# Substitutions in a minibinder against peptidyl-tRNA hydrolase

Target, a eumetazoan peptidyl-tRNA hydrolase: MASKLVQYVVVRGDLLRSMSWPTGAVIAQACHACSAVIWLFKDDPNTIEYAKDIDHMHKVVLEAKDEEQLNNISMALTADNIDHKLWIEQPENYVTCLATKPYTKDQIQKYFKKLKLFK

Starting minibinder: GGLSRKQRRAVMRALKAILQEAKEKNLTAEQLQQLIRQRLRDAKNEEEAEKLLKEMKGMSLDEQIEHLRKYLRKYLAALEADDDDDDDDEQ

Predicted structure:
């Protein structure tokens, strides 16, 4: 375990701030994205290594202002082959949250430098 | 002529979705080509789909996926240039 693995999680802040979603519903979006990305990449060596220390599954939770900003980050990640999952909430069909596969911070933090922690 | 800014955004969204689905479903090369045609047709850019498919003729699955990533990067760069031109006469 040479380098610590982390997940980056990006939540649309406008769900809470502009669209008045209940806090629990917004939190559920992050839960959905994290569950989905781990399952999607369950056989990936990074995911396996991350899950070995189940009590220390670290995440960085950041805020995107709206769906467009979230999608732009996803496009940059996709273009550079950075594994992630966008959660699309049904039945509304809204993109709500992005979660990466586990990576070292050095590998992925540059994609998120403009975002603030979700507070 | 060329694609409008709105059309470029639509193509970029389609390319992202294609690449994401390819990873999620472990598509074959044939399934990937079928998906490209379907997604770009749905985005009203069937000509772009045929252009891409022609460029990828003879490529392995991995080569096709990397070609799509390169194409998406090209559109990202072009979109940023157009946004700068539209917004950033710095006025």
């Amino acid at each position: 375990m040479a380098s610590k693995l982390v997940q980056y999680v990006v939540v649309r802040g406008d769900l809470l701030r502009s669209m008045s979603w209940p806090t629990g519903a917004v939190i559920a979006q992050a839960c959905h994205a994290c569950s989905a990305v781990i399952w999607l990449f369950k056989d990936d060596p990074n995911t396996i290594e991350y899950a070995k220390d189940i009590d220390h599954m670290h995440k960085v939770v950041l805020e995107a202002k709206d769906e467009e900003q979230l999608n732009n980050i996803s496009m940059a990640l996709t273009a550079d082959n950075i594994d992630h999952k966008l959660w699309i909430e049904q039945p509304e069909n809204y993109v709500t949250c992005l979660a990466t596969k586990p990576y070292t911070k050095d590998q992925i933090q540059k994609y998120f430098k403009k975002l603030k922690l979700f507070k | 002529g060329g694609l409008s800014r709105k059309q470029r955004r639509a193509v970029m969204r389609a390319l992202k979705a294609i690449l994401q689905e390819a990873k999620e479903k472990n598509l074959t090369a044939e399934q990937l080509q079928q998906l490209i045609r379907q997604r770009l047709r749905d985005a009203k850019n069937e000509e772009e789909a045929e252009k891409l498919l022609k460029e990828m003729k003879g490529m392995s699955l991995d080569e096709q996926i990397e070609h799509l990533r390169k194409y998406l990067r090209k559109y990202l760069a072009a979109l940023e240039a157009d946004d700068d031109d539209d917004d950033d006469d710095e006025q």

All structures and outcomes described here were computed rather than measured, and real binding may differ.

## The contacts of binder helices 1 and 4

The first variant changed binder Leu19 to Lys, Lys23 to Leu, Glu24 to Arg and Leu72 to Met. Both leucines had rested on target Thr78, with Leu72 also covering Ala79. Lys23 had hydrogen-bonded to target Asn81 and paired with Asp83, while Glu24 had touched Leu40 and paired with Lys85. For these substitutions, predicted binding was lower than for the starting design, which remained the current lead. The variant had no reliable pose. Leucine cannot form a salt bridge and arginine should repel a lysine, so broken charge pairing was a plausible cause.

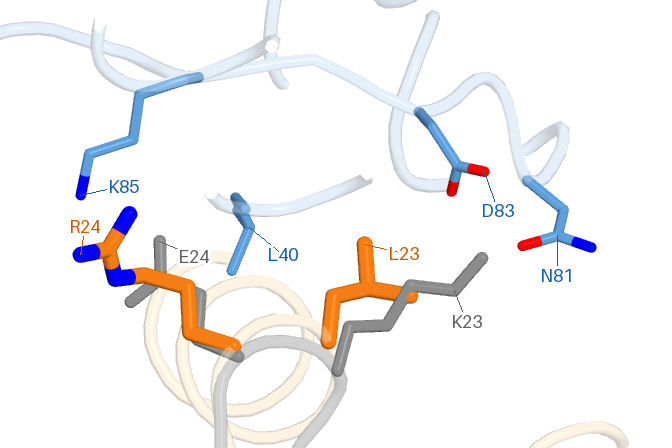
Binder Glu24 to Arg and Lys23 to Leu, overlaid on the earlier pose near target Leu40, Asn81, Asp83 and Lys85, with old side chains gray, new ones orange and target residues blue. In every panel, a dashed line is a polar contact in that particular model; the text goes by what most predictions agree on, which may be fewer bonds.

The next variant changed binder Lys23, the partner of target Asn81 and Asp83, to Arg, and Leu72, which lay over target Thr78 and Ala79, to Glu. Following these substitutions, the complex showed impaired predicted binding. Its geometry was too uncertain to read. Arginine preserved the charge at 23, but glutamate brought a carboxylate to a patch of methyl groups, where shedding water would probably be costly.

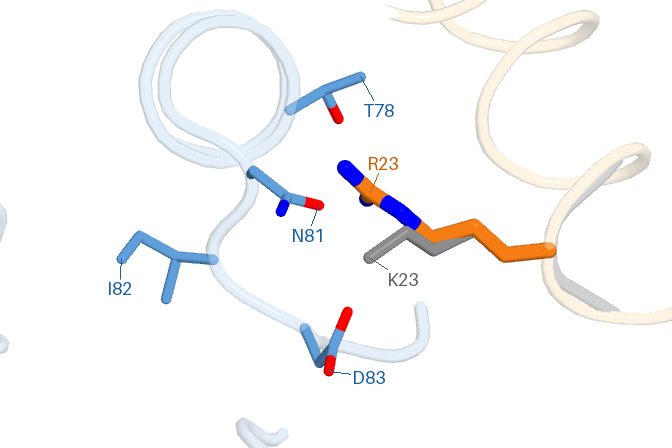
Binder Lys23 to Arg, overlaid on the earlier pose near target Thr78, Asn81, Ile82 and Asp83.

Binder Arg9, which had hydrogen-bonded to target Asn72, was then changed to Leu. Alongside it, the salt-bridging Lys23 went to Met and Glu24 to Arg, and Leu72, on target Thr78 and Ala79, went to Ile. The result was a predicted affinity loss. No dependable pose emerged. Isoleucine kept position 72 nonpolar, but the other substitutions removed or reversed charges along helix 1, which may have mattered more.

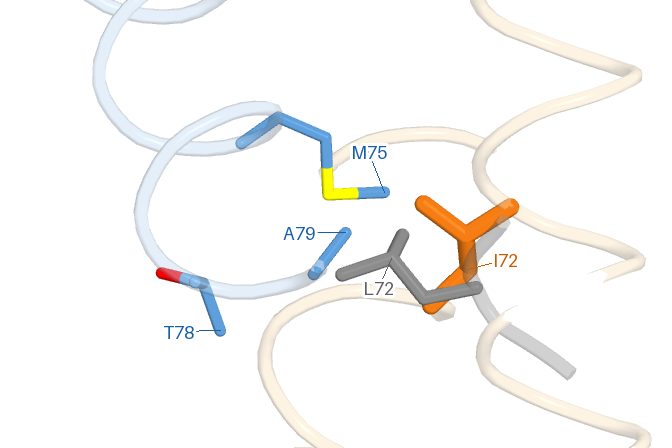
Binder Leu72 to Ile, with target Met75, Thr78 and Ala79.

Another variant changed binder Arg9 to Tyr, Leu19 to Ile, Leu72 to Tyr and Arg73 to Tyr. Arg9 had reached target Asn72, and the leucines had shared Thr78. Arg73 had lain against target Ala79, hydrogen-bonded to its backbone and paired with Asp80. The predicted call was worse, and the starting design stayed in place. The binder again lacked a settled position. Neighbouring aromatic rings may have crowded the target helix, and tyrosine offered no charge to Asp80.

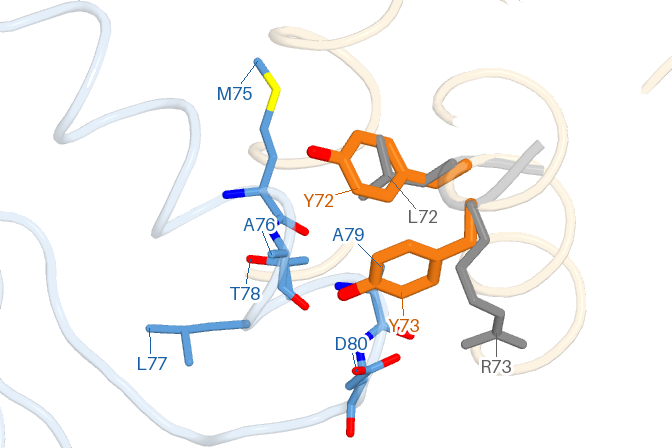
Binder Arg73 to Tyr and Leu72 to Tyr, overlaid on the earlier pose beside target Met75 through Asp80.

## Around target Met75 and Ala79

Binder Arg13, which had packed against target Met75, was changed to Tyr, and binder Leu79, which had no steady contact, to Met. For the binder carrying this pair, the modelled association was strongly favored over the current lead, and both substitutions were carried forward. Tyr13 kept the Met75 contact and extended to target Asn71, whereas binder Met79 only grazed target Asn72. A flat aromatic ring suits methionine's polarizable sulfur, making Tyr13 the likelier contributor, although it was not tested alone.

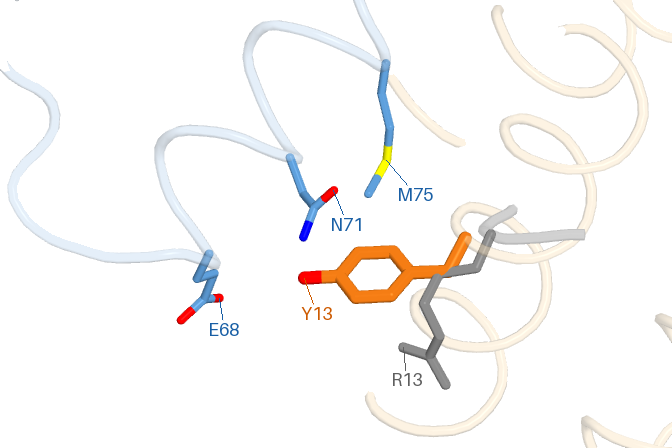
Binder Arg13 to Tyr, with target Glu68, Asn71 and Met75.

Next, binder Met12, also on target Met75, became Val, and Arg73, at target Ala79 and Asp80, became Lys. With these in place, the binder was predicted to roughly match the current lead, and neither was kept. Val12 still reached Met75. Lys73 retained the packing and salt bridge but lost the hydrogen bond to the Ala79 backbone, which binder Arg69 now supplied. That exchange may explain the even result.

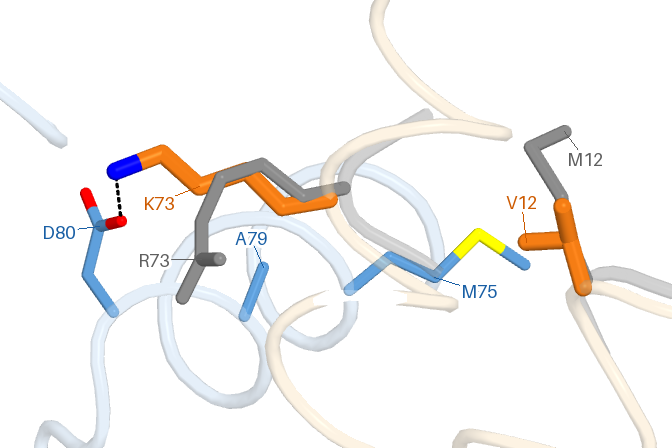
Binder Arg73 to Lys and Met12 to Val, with target Met75, Ala79 and Asp80.

The following variant changed binder Arg69 to Phe and Arg73 to Leu. In the current lead, Arg69 had lain along target Ala79 and Asn81, beside Arg73's bonds to Ala79 and Asp80. For this pair, predicted binding was much lower. No trustworthy pose remained. The end of a target helix exposes backbone carbonyls and tends to welcome positive charge, so purely nonpolar replacements probably suited it poorly.

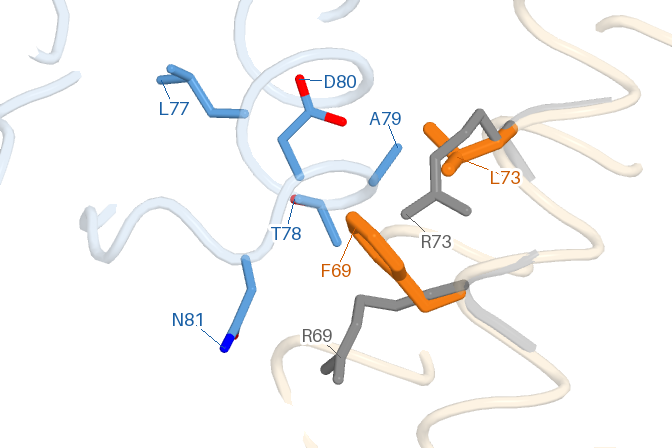
Binder Arg69 to Phe and Arg73 to Leu, overlaid on the earlier pose beside target Leu77 through Asn81.

## The target strand and the face around Ser74

Binder Tyr13 was changed to Val, Gln20 to Val, Glu24 to Gln and Arg69 to Leu. Tyr13 had covered target Asn71 and Met75, Gln20 had hydrogen-bonded to His84, Glu24 had touched Leu40 and paired with Lys85, and Arg69 had rested on Ala79 and Asn81. Following these substitutions, the complex showed severely impaired predicted binding. The binder could not be placed with confidence. Aromatic packing and polar contacts had been given up across the interface, so no single loss could be blamed.

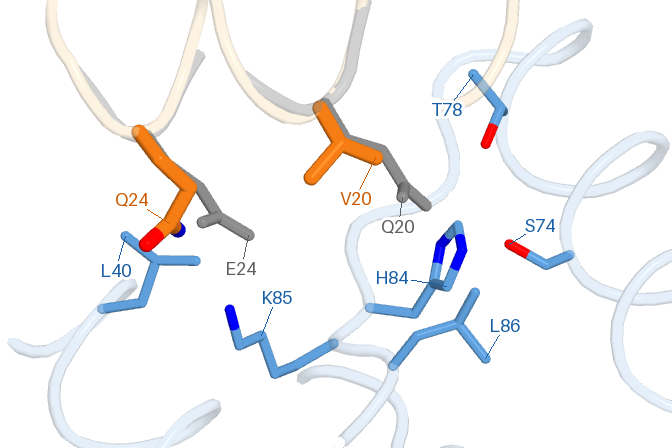
Binder Gln20 to Val and Glu24 to Gln, overlaid on the earlier pose near target Leu40, Ser74, Thr78, His84, Lys85 and Leu86.

Binder Lys16 had hydrogen-bonded to target Asn71 while lying across Ser74, Met75 and Thr78. It was changed to His, and the loop residue Asn26, with no steady contact, to Arg. This variant gave a predicted affinity gain and became the current lead. His16 kept the packing and hydrogen-bonded to Ser74 instead, while Arg26 stayed clear of the target. The hydrogen bonds from binder Arg9 to target Asn72 and from binder Gln20 to target His84 disappeared. A compact ring able to both pack and hydrogen-bond may have fitted this partly polar surface better than a flexible lysine, though an indirect effect of Arg26 was also possible.

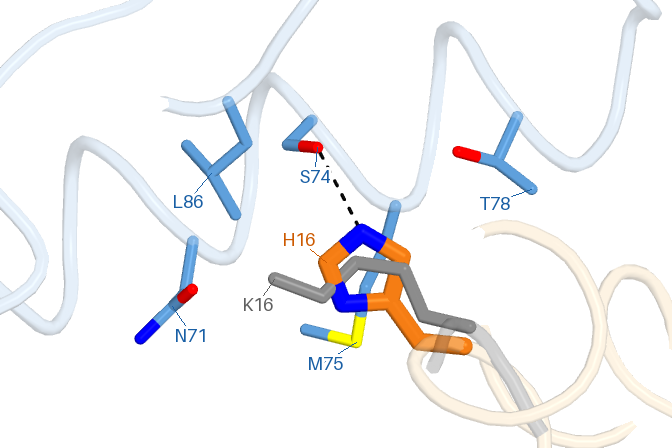
Binder Lys16 to His, with target Asn71, Ser74, Met75, Thr78 and Leu86.

## Helix 4 along the target helix

Binder Arg73, still engaging target Ala79 and Asp80, was again changed to Lys, this time with Thr28 to Asn in a loop away from the target. The predicted call was no real difference, and the current lead was retained. Asn28 made no steady contact. Lys73 once more preserved the packing and salt bridge without the backbone hydrogen bond, suggesting that the charge mattered more than that bond.

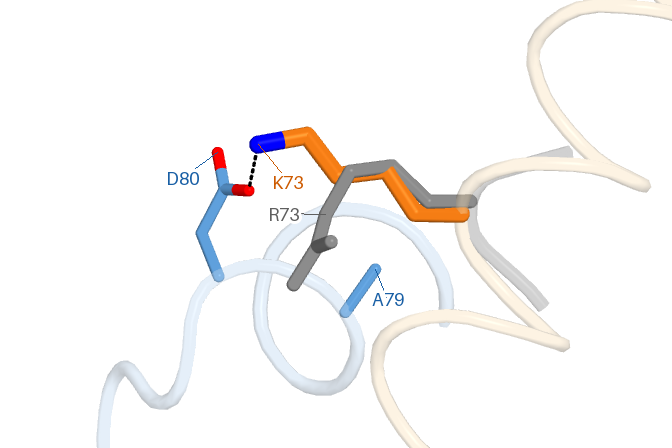
Binder Arg73 to Lys, with target Ala79 and Asp80.

The next variant changed binder Tyr13 to Ile, Glu24 to Asn, Leu76 to Tyr and Met79 to Phe. Tyr13 and Leu76 had packed on target Met75, Glu24 had paired with Lys85, and Met79 had brushed Asn72. For the binder carrying this set, the modelled association was strongly disfavored relative to the current lead. Ile13 still touched target Met75, but Tyr76 lay against target Ala76 instead, and Phe79 found no steady partner. Asn24 offered Lys85 a hydrogen bond in place of the salt bridge. Binder Lys23 also lost its packing on target Phe41 and its bond to Asn81, and Arg73 lost its backbone bond. These distant losses suggested that the whole binder had shifted.

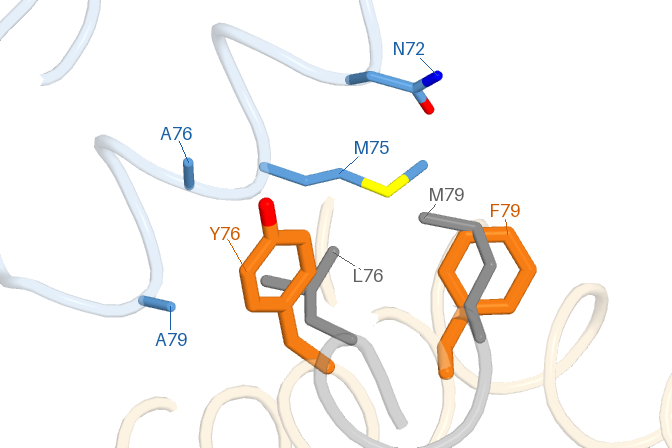
Binder Leu76 to Tyr and Met79 to Phe, with target Asn72, Met75, Ala76 and Ala79.

Binder Glu24, paired with target Lys85, was then changed to Arg, and Arg69, on target Ala79 and Asn81, to Tyr. With these in place, the binder was predicted to fall far short of the current lead. Its pose was unresolved. Repulsion from Lys85, the loss of positive charge at the end of the target helix, or both could have been responsible.

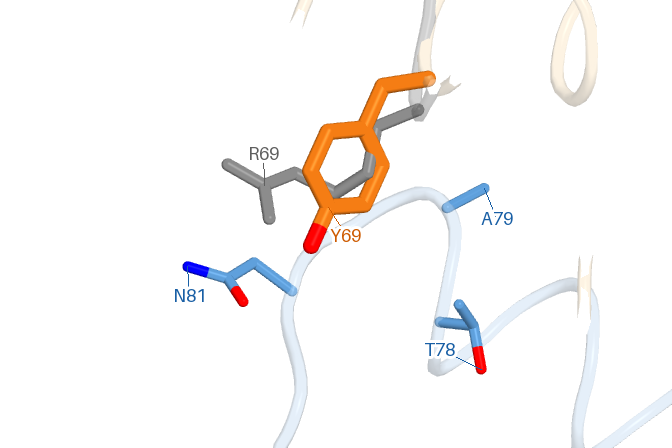
Binder Arg69 to Tyr, with target Thr78, Ala79 and Asn81.

## The binder surface beyond the contacts

Binder Gln7 was changed to Glu and Ala17 to Gly, both in helix 1 and neither in steady contact with the target. For this pair, predicted binding was about steady, and it was not adopted. The new residues also stayed off the target, although binder Arg69 gained a hydrogen bond to target Asn81. Glycine usually weakens a helix, but no net cost was apparent.

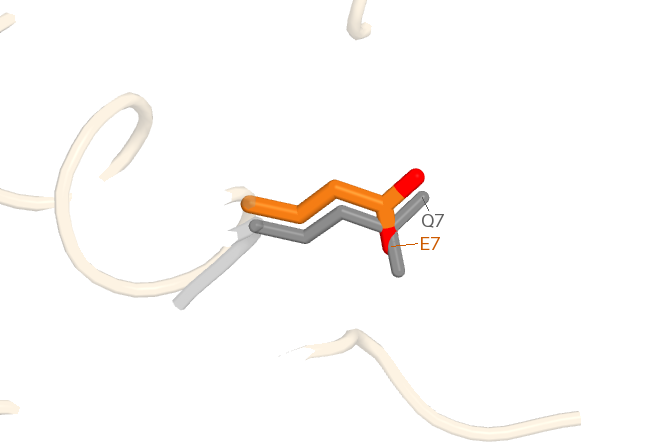
Binder Gln7 to Glu, with no target residue close enough to be drawn.

Another variant changed binder Leu35 to Ala and Gln38 to Glu in helix 2, and Gln64 to Met and Tyr75 to Met in helix 4. None had steadily touched the target. Following these substitutions, the complex showed improved predicted binding, and all four passed into the current lead. The replacements made no steady target contacts either, so the interface did not explain the gain. A change in how the binder's own helices packed was one possibility.

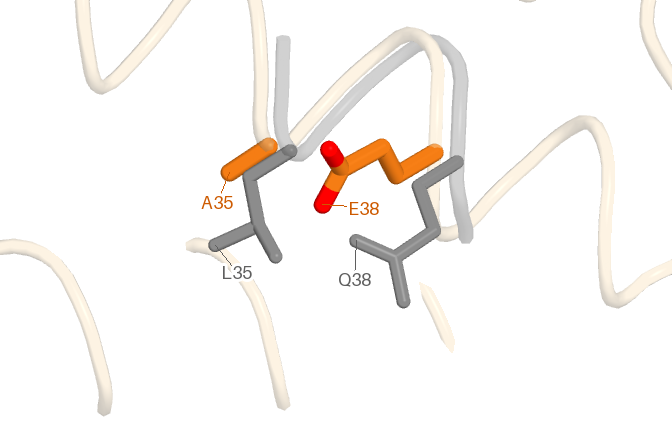
Binder Leu35 to Ala and Gln38 to Glu, with no target residue close enough to be drawn.

## The charged edges of the interface

Binder Arg9, by now salt-bridged to target Glu68, was changed to His. Glu24, which had touched target Leu40 and Lys85 and paired with the latter, was changed to Ala. The variant showed a predicted affinity loss. His9 only skimmed Glu68, and Ala24 scarcely reached Leu40. Both replacements were shorter and largely uncharged, so the missing salt bridges were the likely cause.

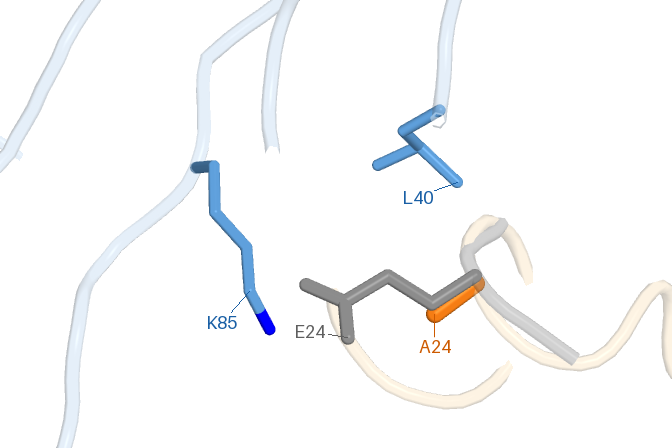
Binder Glu24 to Ala, with target Leu40 and Lys85.

Binder Lys23 was next changed to Arg and Arg69 to Phe, with Asp88 to Lys and Glu90 to Gly in the tail. Lys23 had engaged target Phe41, Asn81 and Asp83, and Arg69 had bonded to the Ala79 backbone and rested on Asn81. The tail residues had no steady partners. The predicted call was much worse. There was no credible pose to inspect. Phenylalanine could not donate the backbone hydrogen bond, and arginine's broader tip may have fitted poorly at 23.

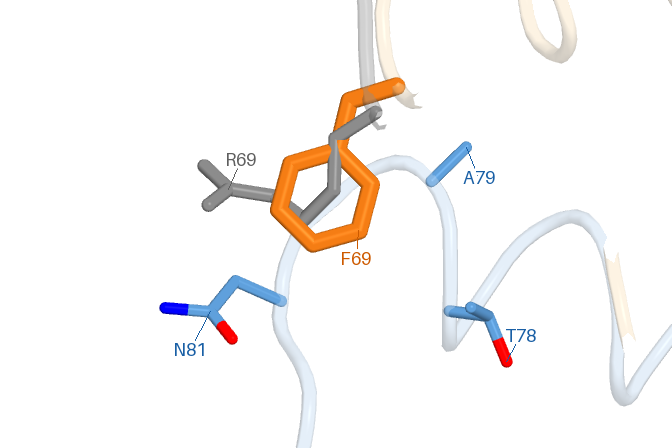
Binder Arg69 to Phe, with target Thr78, Ala79 and Asn81.

Binder Leu19, on target Thr78, was changed to Gln, and Glu24, at target Leu40 and Lys85, to Arg. In the non-contacting tail, Asp88 became Gly and Glu90 became Lys. For the binder carrying these substitutions, the modelled association was heavily disfavored relative to the current lead. Gln19 still lay on Thr78 and the tail stayed free, but Arg24 only grazed Lys85. Neighbouring binder Lys23 lost its contacts with target Phe41, Asn81 and Asp83. Repulsion between Arg24 and Lys85 may have lifted this end of helix 1 away.

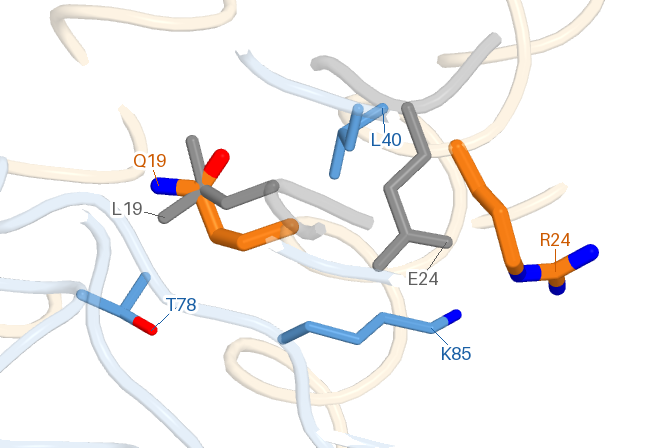
Binder Glu24 to Arg and Leu19 to Gln, with target Leu40, Thr78 and Lys85.

## What the target wants from a binder

The best design overall combined Arg13 to Tyr, Lys16 to His, Asn26 to Arg, Leu35 to Ala, Gln38 to Glu, Gln64 to Met, Tyr75 to Met and Leu79 to Met. It was predicted to bind far better than the starting design, with a confidently modelled interface.

Best design: GGLSRKQRRAVMYALHAILQEAKEKRLTAEQLQQAIRERLRDAKNEEEAEKLLKEMKGMSLDEMIEHLRKYLRKMLAAMEADDDDDDDDEQ

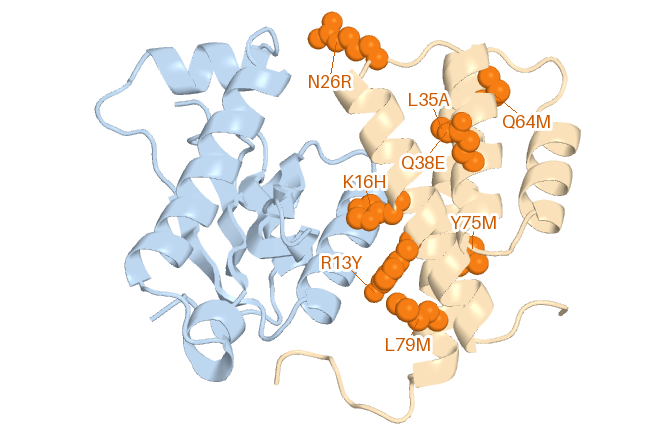
The whole final complex, with the target pale blue, the binder pale orange and side chains that differ from the start shown as orange spheres.

The predictions favored a mostly nonpolar cover over the target helix. Binder Met12, Tyr13 and Leu76 surrounded target Met75, with valine apparently tolerated at 12 and an aromatic ring preferred at 13. Binder Leu19 and Leu72 covered target Thr78, with Leu72 extending to Ala79. Binder His16 combined packing with hydrogen bonds to target Ser74 and Thr78, while Gln20 rested on target Leu86.

Around that centre, the predictions favored complementary charges: binder Arg9 facing target Glu68, Lys23 facing Asp83, Glu24 facing Lys85, and arginine or lysine at 73 facing Asp80. Binder Arg69 added a hydrogen bond to the backbone of target Ala79.

They argued against neutralizing or reversing Glu24, placing nonpolar or aromatic side chains at 69 or 73, and replacing Leu19, Lys23 or Leu72, even conservatively. Each of those substitutions came in combination with others, so the evidence supported the overall pattern more firmly than a rule for any one position.